A minibinder against a tail fiber assembly protein

The target was a tail fiber assembly protein from Enterobacteriaceae.

Target sequence: MNYWFSPKNNAFYPVALKESYEAAGSLPDDIIDVSDDIFIEFSGTPPEGKTRSVGADSMPCWEDLPVESLSKEELKAQARRLRDYLLKPLIK

Starting minibinder, the first parent: SVKLSEKTIREILRVAEEIGDYEYEIREIDGHTYDIILIYQYNSVLIVIYDKDTGEAIIVHVPYEELLQ

A model of the two together, with the target as the first chain:
């Protein structure tokens, strides 16, 4: 098992980073073990018109893409703002 | 910040390739060389800022909902 899955965050967490997550306090309390087959199927590019969601069994599933979600580019821009925030103290 | 081995930074890069949606750059800041990695999932981002000179890193894995608040 190389990854956990957090249903509430709809995200995979690499087990190799356990100590790093614990030191940062950033490991969700709802992580579950998932097979490598689940990670391989659901971690990559979704099928056309689909997005990864969380099913009633708390496992990843494919669902029709919502029309009102933020674009991937908008979400990446927010992530880059966090990166810049984290970099700022290092400059000084 | 936490201390990371070179083995762990290589594992992070392997994870980035497995996920297949990431940004990686090397940046010089105040005399130090950093690996800066963003690994994207649909609802979260893993950000790693690794100081190659000291072995210290900042690691943040947050859902996008926290970024939008």
């Amino acid at each position: 098992m190389n990854y956990w899955f957090s249903p509430k965050n709809n995200a995979f967490y690499p087990v190799a980073l356990k100590e790093s997550y614990e030191a940062a306090g950033s490991l969700p309390d709802d992580i579950i073990d998932v097979s490598d087959d689940i990670f391989i199927e659901f971690s990559g590019t979704p099928p056309e018109g689909k997005t990864r969601s969380v099913g009633a069994d708390s496992m990843p599933c494919w669902e029709d893409l919502p029309v009102e979600s933020l674009s991937k580019e908008e979400l990446k821009a927010q992530a880059r703002r966090l990166r810049d925030y984290l970099l700022k103290p290092l400059i000084k | 910040s936490v201390k990371l081995s070179e083995k762990t930074i290589r594992e992070i890069l392997r994870v980035a390739e497995e996920i297949g949606d990431y940004e990686y750059e090397i940046r010089e800041i105040d005399g130090h060389t950093y690996d800066i990695i963003l690994i994207y999932q649909y609802n979260s981002v893993l950000i790693v800022i690794y100081d190659k000179d000291t072995g210290e890193a900042i690691i943040v894995h947050v859902p996008y909902e926290e970024l939008l608040q």

Every structure and binding outcome described here was predicted in silico, and none was measured.

1. Asp30Asn with Val62Met was predicted to bind about as well as the parent, which was kept. The binder's loop residue Asp30 had only grazed the target's Leu90 and Ile91, whereas Asn30 hydrogen-bonded to the Leu90 backbone. On strand 5, the longer methionine turned a faint contact with target Leu82 into a firmer one. These local gains brought no overall advantage.

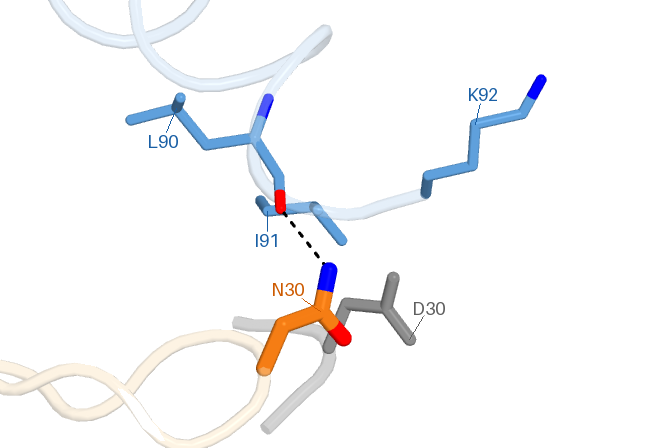
Asp30Asn beside target Leu90, Ile91 and Lys92, with the old side chain in gray, the new one in orange and target residues in blue. Throughout, dashed lines are the polar contacts of just the one model drawn; some don't hold up in repeat predictions, and the text doesn't count them.

2. Asp30Asn, this time with Asp51Asn, left computed binding essentially unchanged, and the parent stayed. Asn30 formed hydrogen bonds to the target backbone at Leu90, Ile91 and Lys92, while binder position 51, on strand 4, made no lasting contact in either form. Hydrogen bonds at an exposed edge compete with water, which may explain the small return.

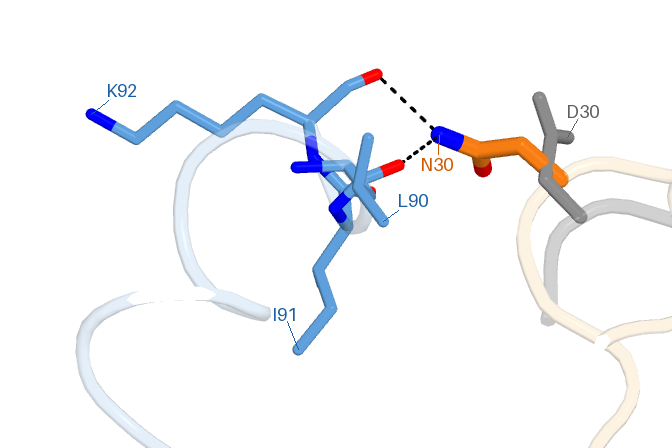
Asp30Asn with target Leu90, Ile91 and Lys92.

3. Arg27Ser and Val60Gly together were neutral in silico and were not carried forward. Serine on strand 2 removed a positive charge that had sat near the target's Arg83, and glycine on strand 5 gave up a hydrophobic contact with target Leu86. Relief from repulsion may have offset the lost packing, or neither may have mattered much.

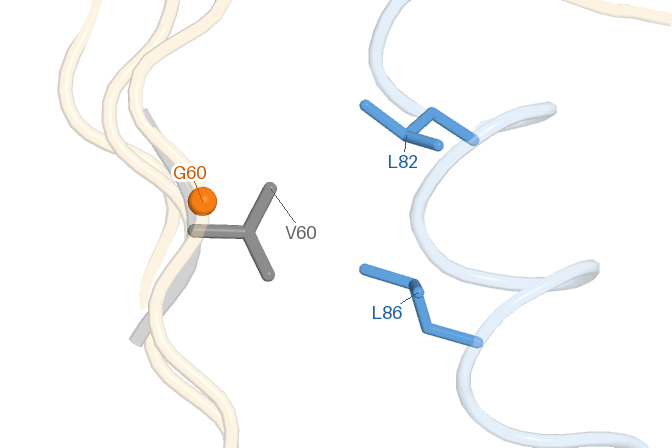
Val60Gly with target Leu82 and Leu86.

4. The combination of Ile29Glu, Tyr42Pro and Glu56Lys was computed to be on a par with the parent, which remained. Ile29, on strand 2, had touched the target's Leu90 and Ile91; glutamate held only Ile91, though the binder's Ile58 now reached Leu90. Loop residue 42 traded target Pro46 for Arg52, and position 56 stayed clear of the interface.

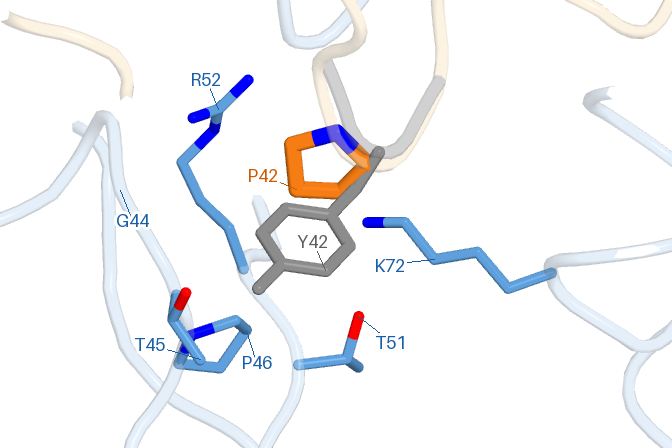
Tyr42Pro near target Gly44, Pro46 and Arg52.

5. With Leu38Thr and Tyr42Pro, predicted binding again held level, so neither was retained. Leu38, on strand 3, had lain against the target's helical residues Ala79, Arg80 and Arg83. The smaller threonine exchanged that packing for a hydrogen bond to Arg83. Pro42 once more rested against target Arg52, suggesting that this loop could do without its aromatic ring.

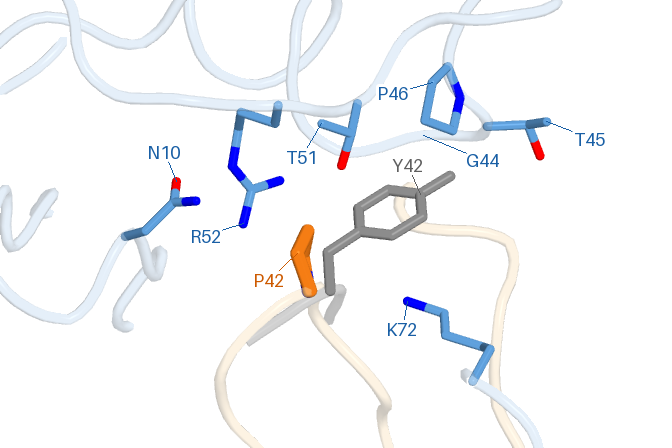
Tyr42Pro near target Asn10, Pro46 and Arg52.

6. A design carrying Glu11Asp and Glu23Ile underperformed the parent in silico and was dropped. The shorter aspartate on helix 1 lost the target's Ala16. On strand 2, isoleucine still touched target Arg80 but could not form the salt bridge that glutamate had. A new bridge from binder Glu25 to Arg83 did not make up the difference, and either mutation could have been responsible.

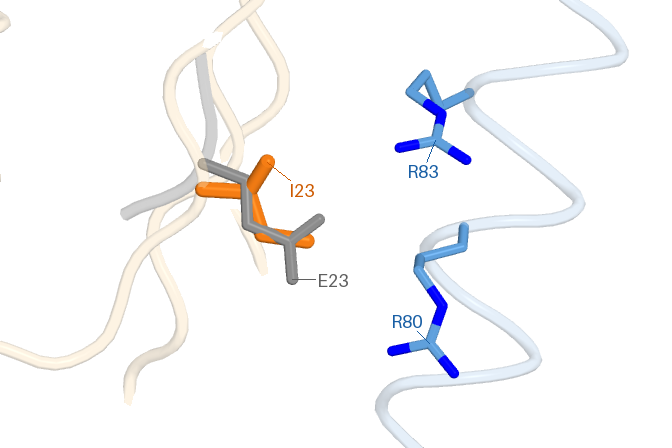
Glu23Ile with target Arg80 and Arg83.

7. Ile29Met plus Tyr40Trp was computed to be unfavorable, leaving the parent in place. Met29 kept the target's Ile91 but exchanged Leu90 for Leu87. Trp40, on strand 3, kept target Lys76 and added Ala79. Elsewhere, binder Glu18 lost its hydrogen bond to target Tyr3, and binder Asn43 left target Asn10. The bulkier ring may have shifted the fit, although the pair was never separated.

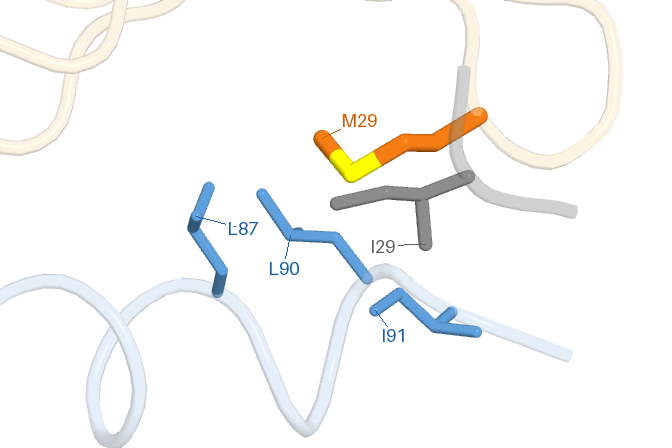
Ile29Met with target Leu87, Leu90 and Ile91.

8. Ile36Val with Leu46Ile made no appreciable difference to predicted binding and was set aside. Trimming residue 36 on strand 3 preserved contact with the target's Arg83 but lost Leu87. On strand 4, Leu46 had only brushed target Leu17 and Tyr21, whereas isoleucine settled against Pro14 and Leu17. The hydrophobic loss and gain may have cancelled.

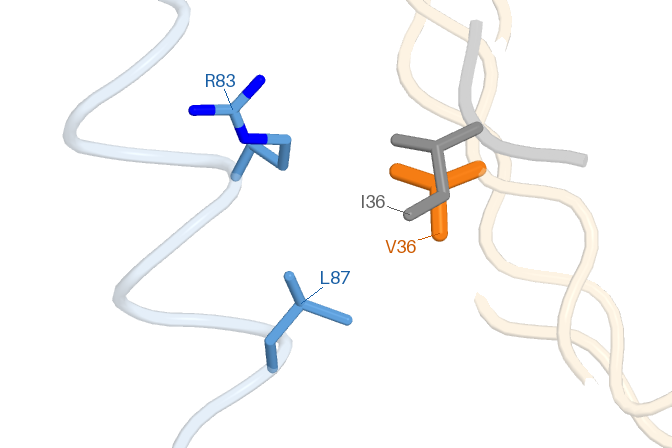
Ile36Val with target Arg83 and Leu87.

9. Thr8Met, Glu66Lys and Leu67Ile together were predicted to bind far better, and this design became the parent. On helix 1, Thr8 had scarcely reached the target's Leu17; methionine lay against Ser20, and binder Leu4 joined it there. On helix 2, residue 66 went from no stable contact to skimming target Asn9, while Ile67 kept Gln78 and Leu82 but released Ala79. The long, flexible methionine plausibly improved coverage around Ser20, but no single mutation could be credited, and these modest changes did not fully explain so large a gain.

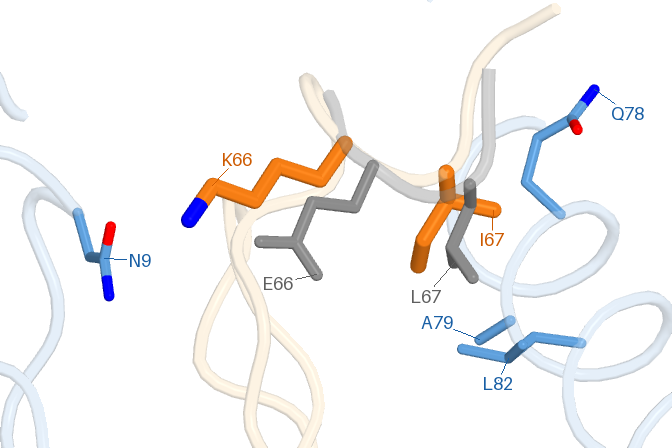
Leu67Ile and Glu66Lys with target Asn9, Gln78, Ala79 and Leu82.

10. The trio Glu25Lys, Gln41Ala and His61Phe was predicted to bind far worse and was discarded. The binder could no longer be placed reliably, so only the parent's contacts offered clues. There, Glu25 on strand 2 had formed a salt bridge with the target's Arg83, which lysine would be expected to repel. Loop residue Gln41 had hydrogen-bonded to the backbone of target Phe12. His61, on strand 5, had nestled against target Tyr13 and Tyr21, with a hydrogen bond to Tyr21 that a phenyl ring cannot make. Any of these changes could have contributed.

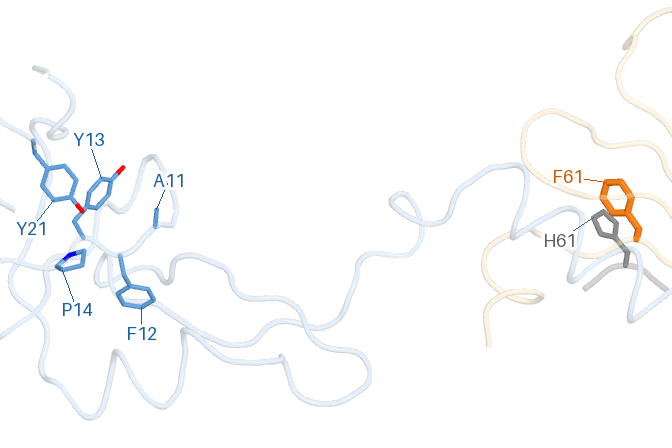
His61Phe with target Phe12, Tyr13, Pro14 and Tyr21.

11. Asp30Asn paired with Ile59Gln outperformed the parent in silico and replaced it. Residue 30 moved its hydrogen bonding from the target backbone at Lys92 to that at Leu90 and Ile91. On strand 5, Ile59 had touched target Ser20; the longer glutamine hydrogen-bonded to it and extended to Ala24. Since Asp30Asn had appeared in two neutral designs, Gln59 was the likelier contributor, though those designs had a different parent.

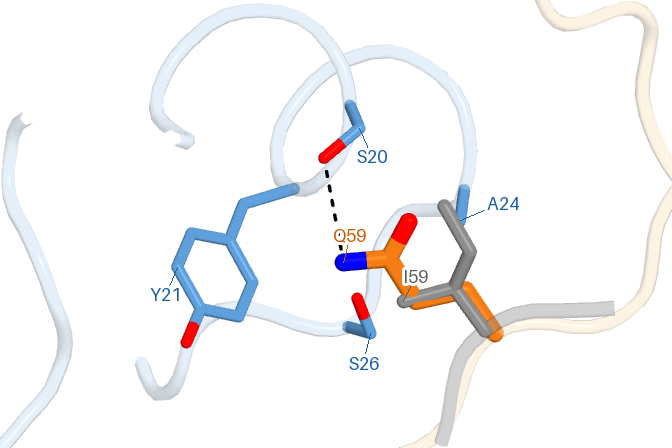
Ile59Gln with target Ser20, Tyr21, Ala24 and Ser26.

12. Glu23Asp and Tyr42Ala were computed to be neutral as a pair, and the parent stood. Aspartate kept the negative charge but only grazed the target's Arg80, losing the salt bridge. Alanine gave up target Pro46 for glancing contacts with Arg52 and Leu75. Apparently neither that bridge nor the tyrosine ring was essential.

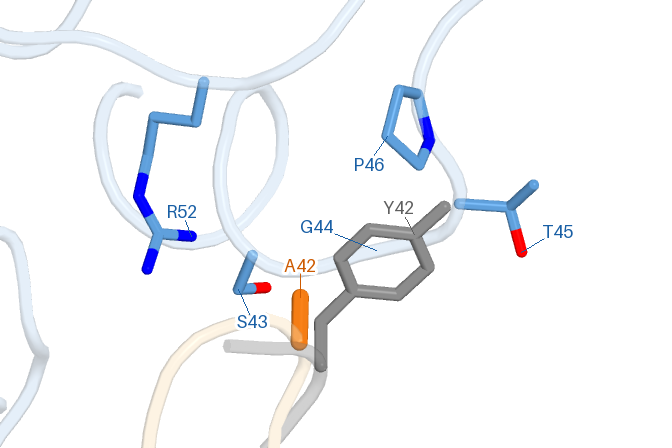
Tyr42Ala near target Gly44, Pro46 and Arg52.

13. For Glu23Asn with Leu38Glu, the prediction was worse binding, and both were abandoned. The uncharged Asn23 lost the bridge to the target's Arg80 and merely brushed Arg83. Glu38 gained a salt bridge to Arg83 but surrendered leucine's packing against Ala79 and Arg80. Threonine had been tolerated at 38, so lost packing alone seemed an incomplete explanation. Removing the charge at 23 or partly burying one at 38 may have been the cost.

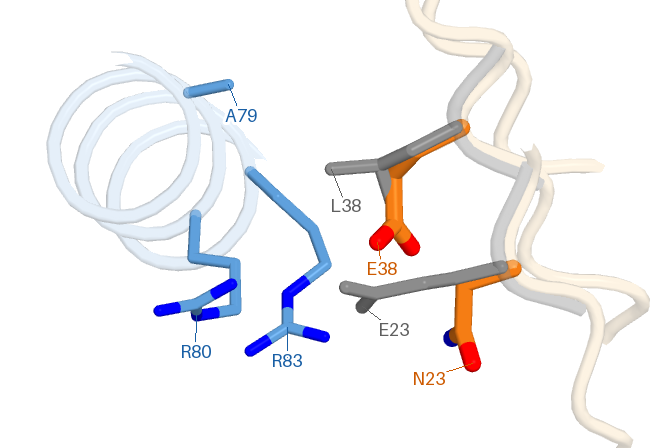
Leu38Glu and Glu23Asn with target Ala79, Arg80 and Arg83.

14. Tyr34Gln, Gln41Tyr and Ile58Met jointly matched the parent in silico and were not adopted. Residue 34, on strand 3, kept its contact with the target's Leu90, and Met58, on strand 5, added Leu90 to its existing contact with Leu86. Tyr41 lost glutamine's hydrogen bond to the target's Phe12 backbone, but bonded to Tyr3 and lay against Tyr3 and Pro14. One polar anchor may have substituted for another.

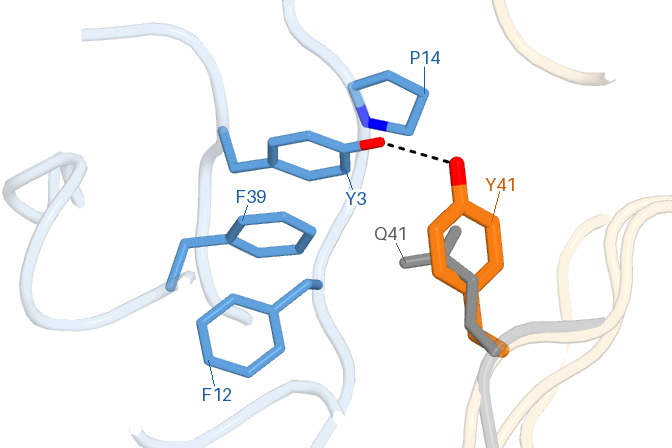
Gln41Tyr with target Tyr3, Phe12, Pro14 and Phe39.

15. Gln59Phe together with Tyr64Leu was computed to be favorable and gave the next parent. Phe59 sacrificed the hydrogen bond to the target's Ser20 but covered Ser20, Ala24 and now Tyr21. On helix 2, Leu64 kept target Leu75 and Ala79 and added Gln78. Binder Glu18 regained its hydrogen bond to target Tyr3, although some hydrogen bonds elsewhere disappeared. Broader nonpolar packing at either mutated site could explain the gain; at 59, reach seemed to matter more than polarity.

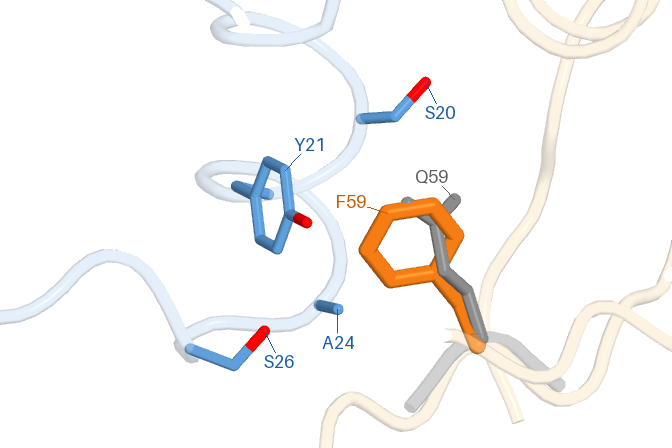
Gln59Phe with target Ser20, Tyr21, Ala24 and Ser26.

16. Phe59Ser with Leu68Val underperformed by a wide margin in silico, so the parent was kept. The small serine lost the target's Tyr21 and hardly reached Ser20 or Ala24. On helix 2, Val68 held target Leu70 but lost Gln78. Uncovering the patch around Tyr21 was a plausible cause, consistent with the gains that had accompanied longer side chains at 59, but valine may have shared the blame.

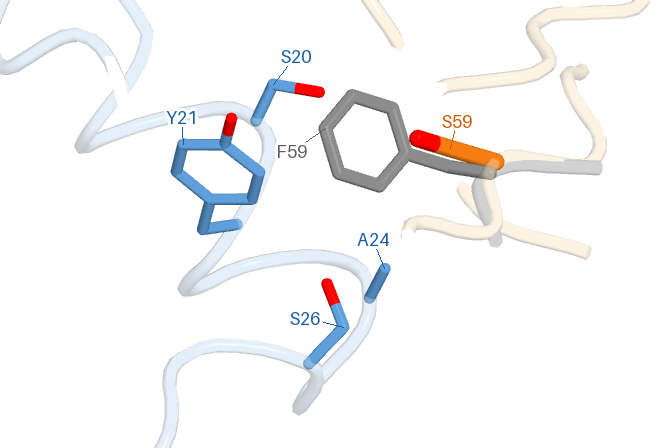
Phe59Ser with target Ser20, Tyr21, Ala24 and Ser26.

17. Gln41Asn, also with Leu68Val, was predicted to bind worse and was not kept. One methylene shorter than glutamine, asparagine lost the hydrogen bonds to the target's Phe12 and Arg52 and only skimmed that surface. Val68 this time held target Gln78 and lost Leu70, and binder Glu25 lost its bridge to Arg83. The milder decline than in design 16 hinted that Ser59 had been especially costly, although Leu68Val was never tested alone.

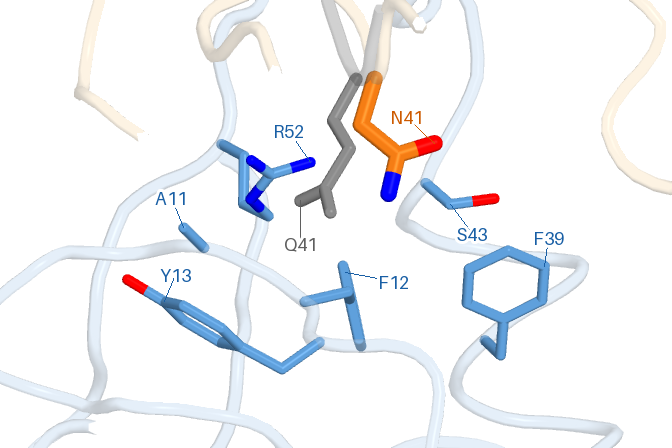
Gln41Asn with target Phe12, Ser43 and Arg52.

The best overall was design 15, predicted to bind far better than the start, with a confidently modelled interface. It carried Thr8Met, Asp30Asn, Ile59Phe, Tyr64Leu, Glu66Lys and Leu67Ile.

Final sequence: SVKLSEKMIREILRVAEEIGDYEYEIREINGHTYDIILIYQYNSVLIVIYDKDTGEAIFVHVPLEKILQ

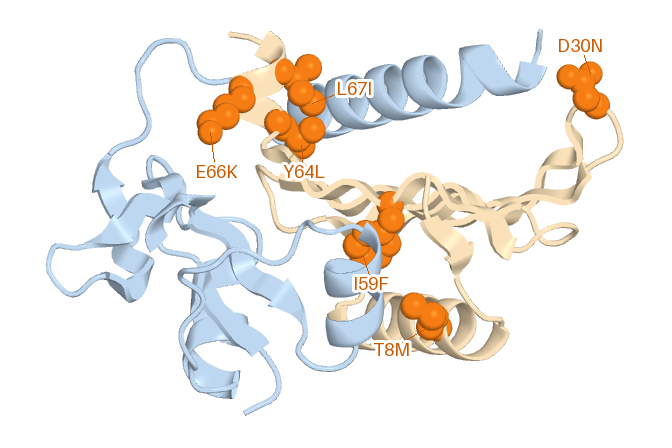
The final complex, with the target in pale blue, the binder in pale orange and side chains that differ from the start as orange spheres.

The predictions favored broad coverage of two target surfaces. Around the target's Ser20, Tyr21 and Ala24, they favored long or bulky binder side chains, Met8 and Phe59, alongside His61, which combined ring packing with a hydrogen bond to Tyr21. Along the target helix from Leu75 to Ile91, the final binder presented nonpolar residues at 36, 38, 45, 47, 49, 58, 62 and 64, with Leu68 reaching target Leu70 and Gln78.

Acidic binder residues at 21, 23 and 25 complemented the target's Lys76, Arg80 and Arg83, though aspartate could stand in for glutamate at 23. Binder position 41 appeared to need a side chain long enough to reach a hydrogen-bonding partner, as glutamine and tyrosine did, while position 42 was permissive.

The predictions argued against shortening residues 41, 59 or 68, removing the negative charge at 23, reversing it at 25, or losing the polar ring at 61. Each of these warnings came from designs with more than one mutation, so they remain inferences, and an added hydrogen bond or salt bridge was no guarantee of better predicted binding.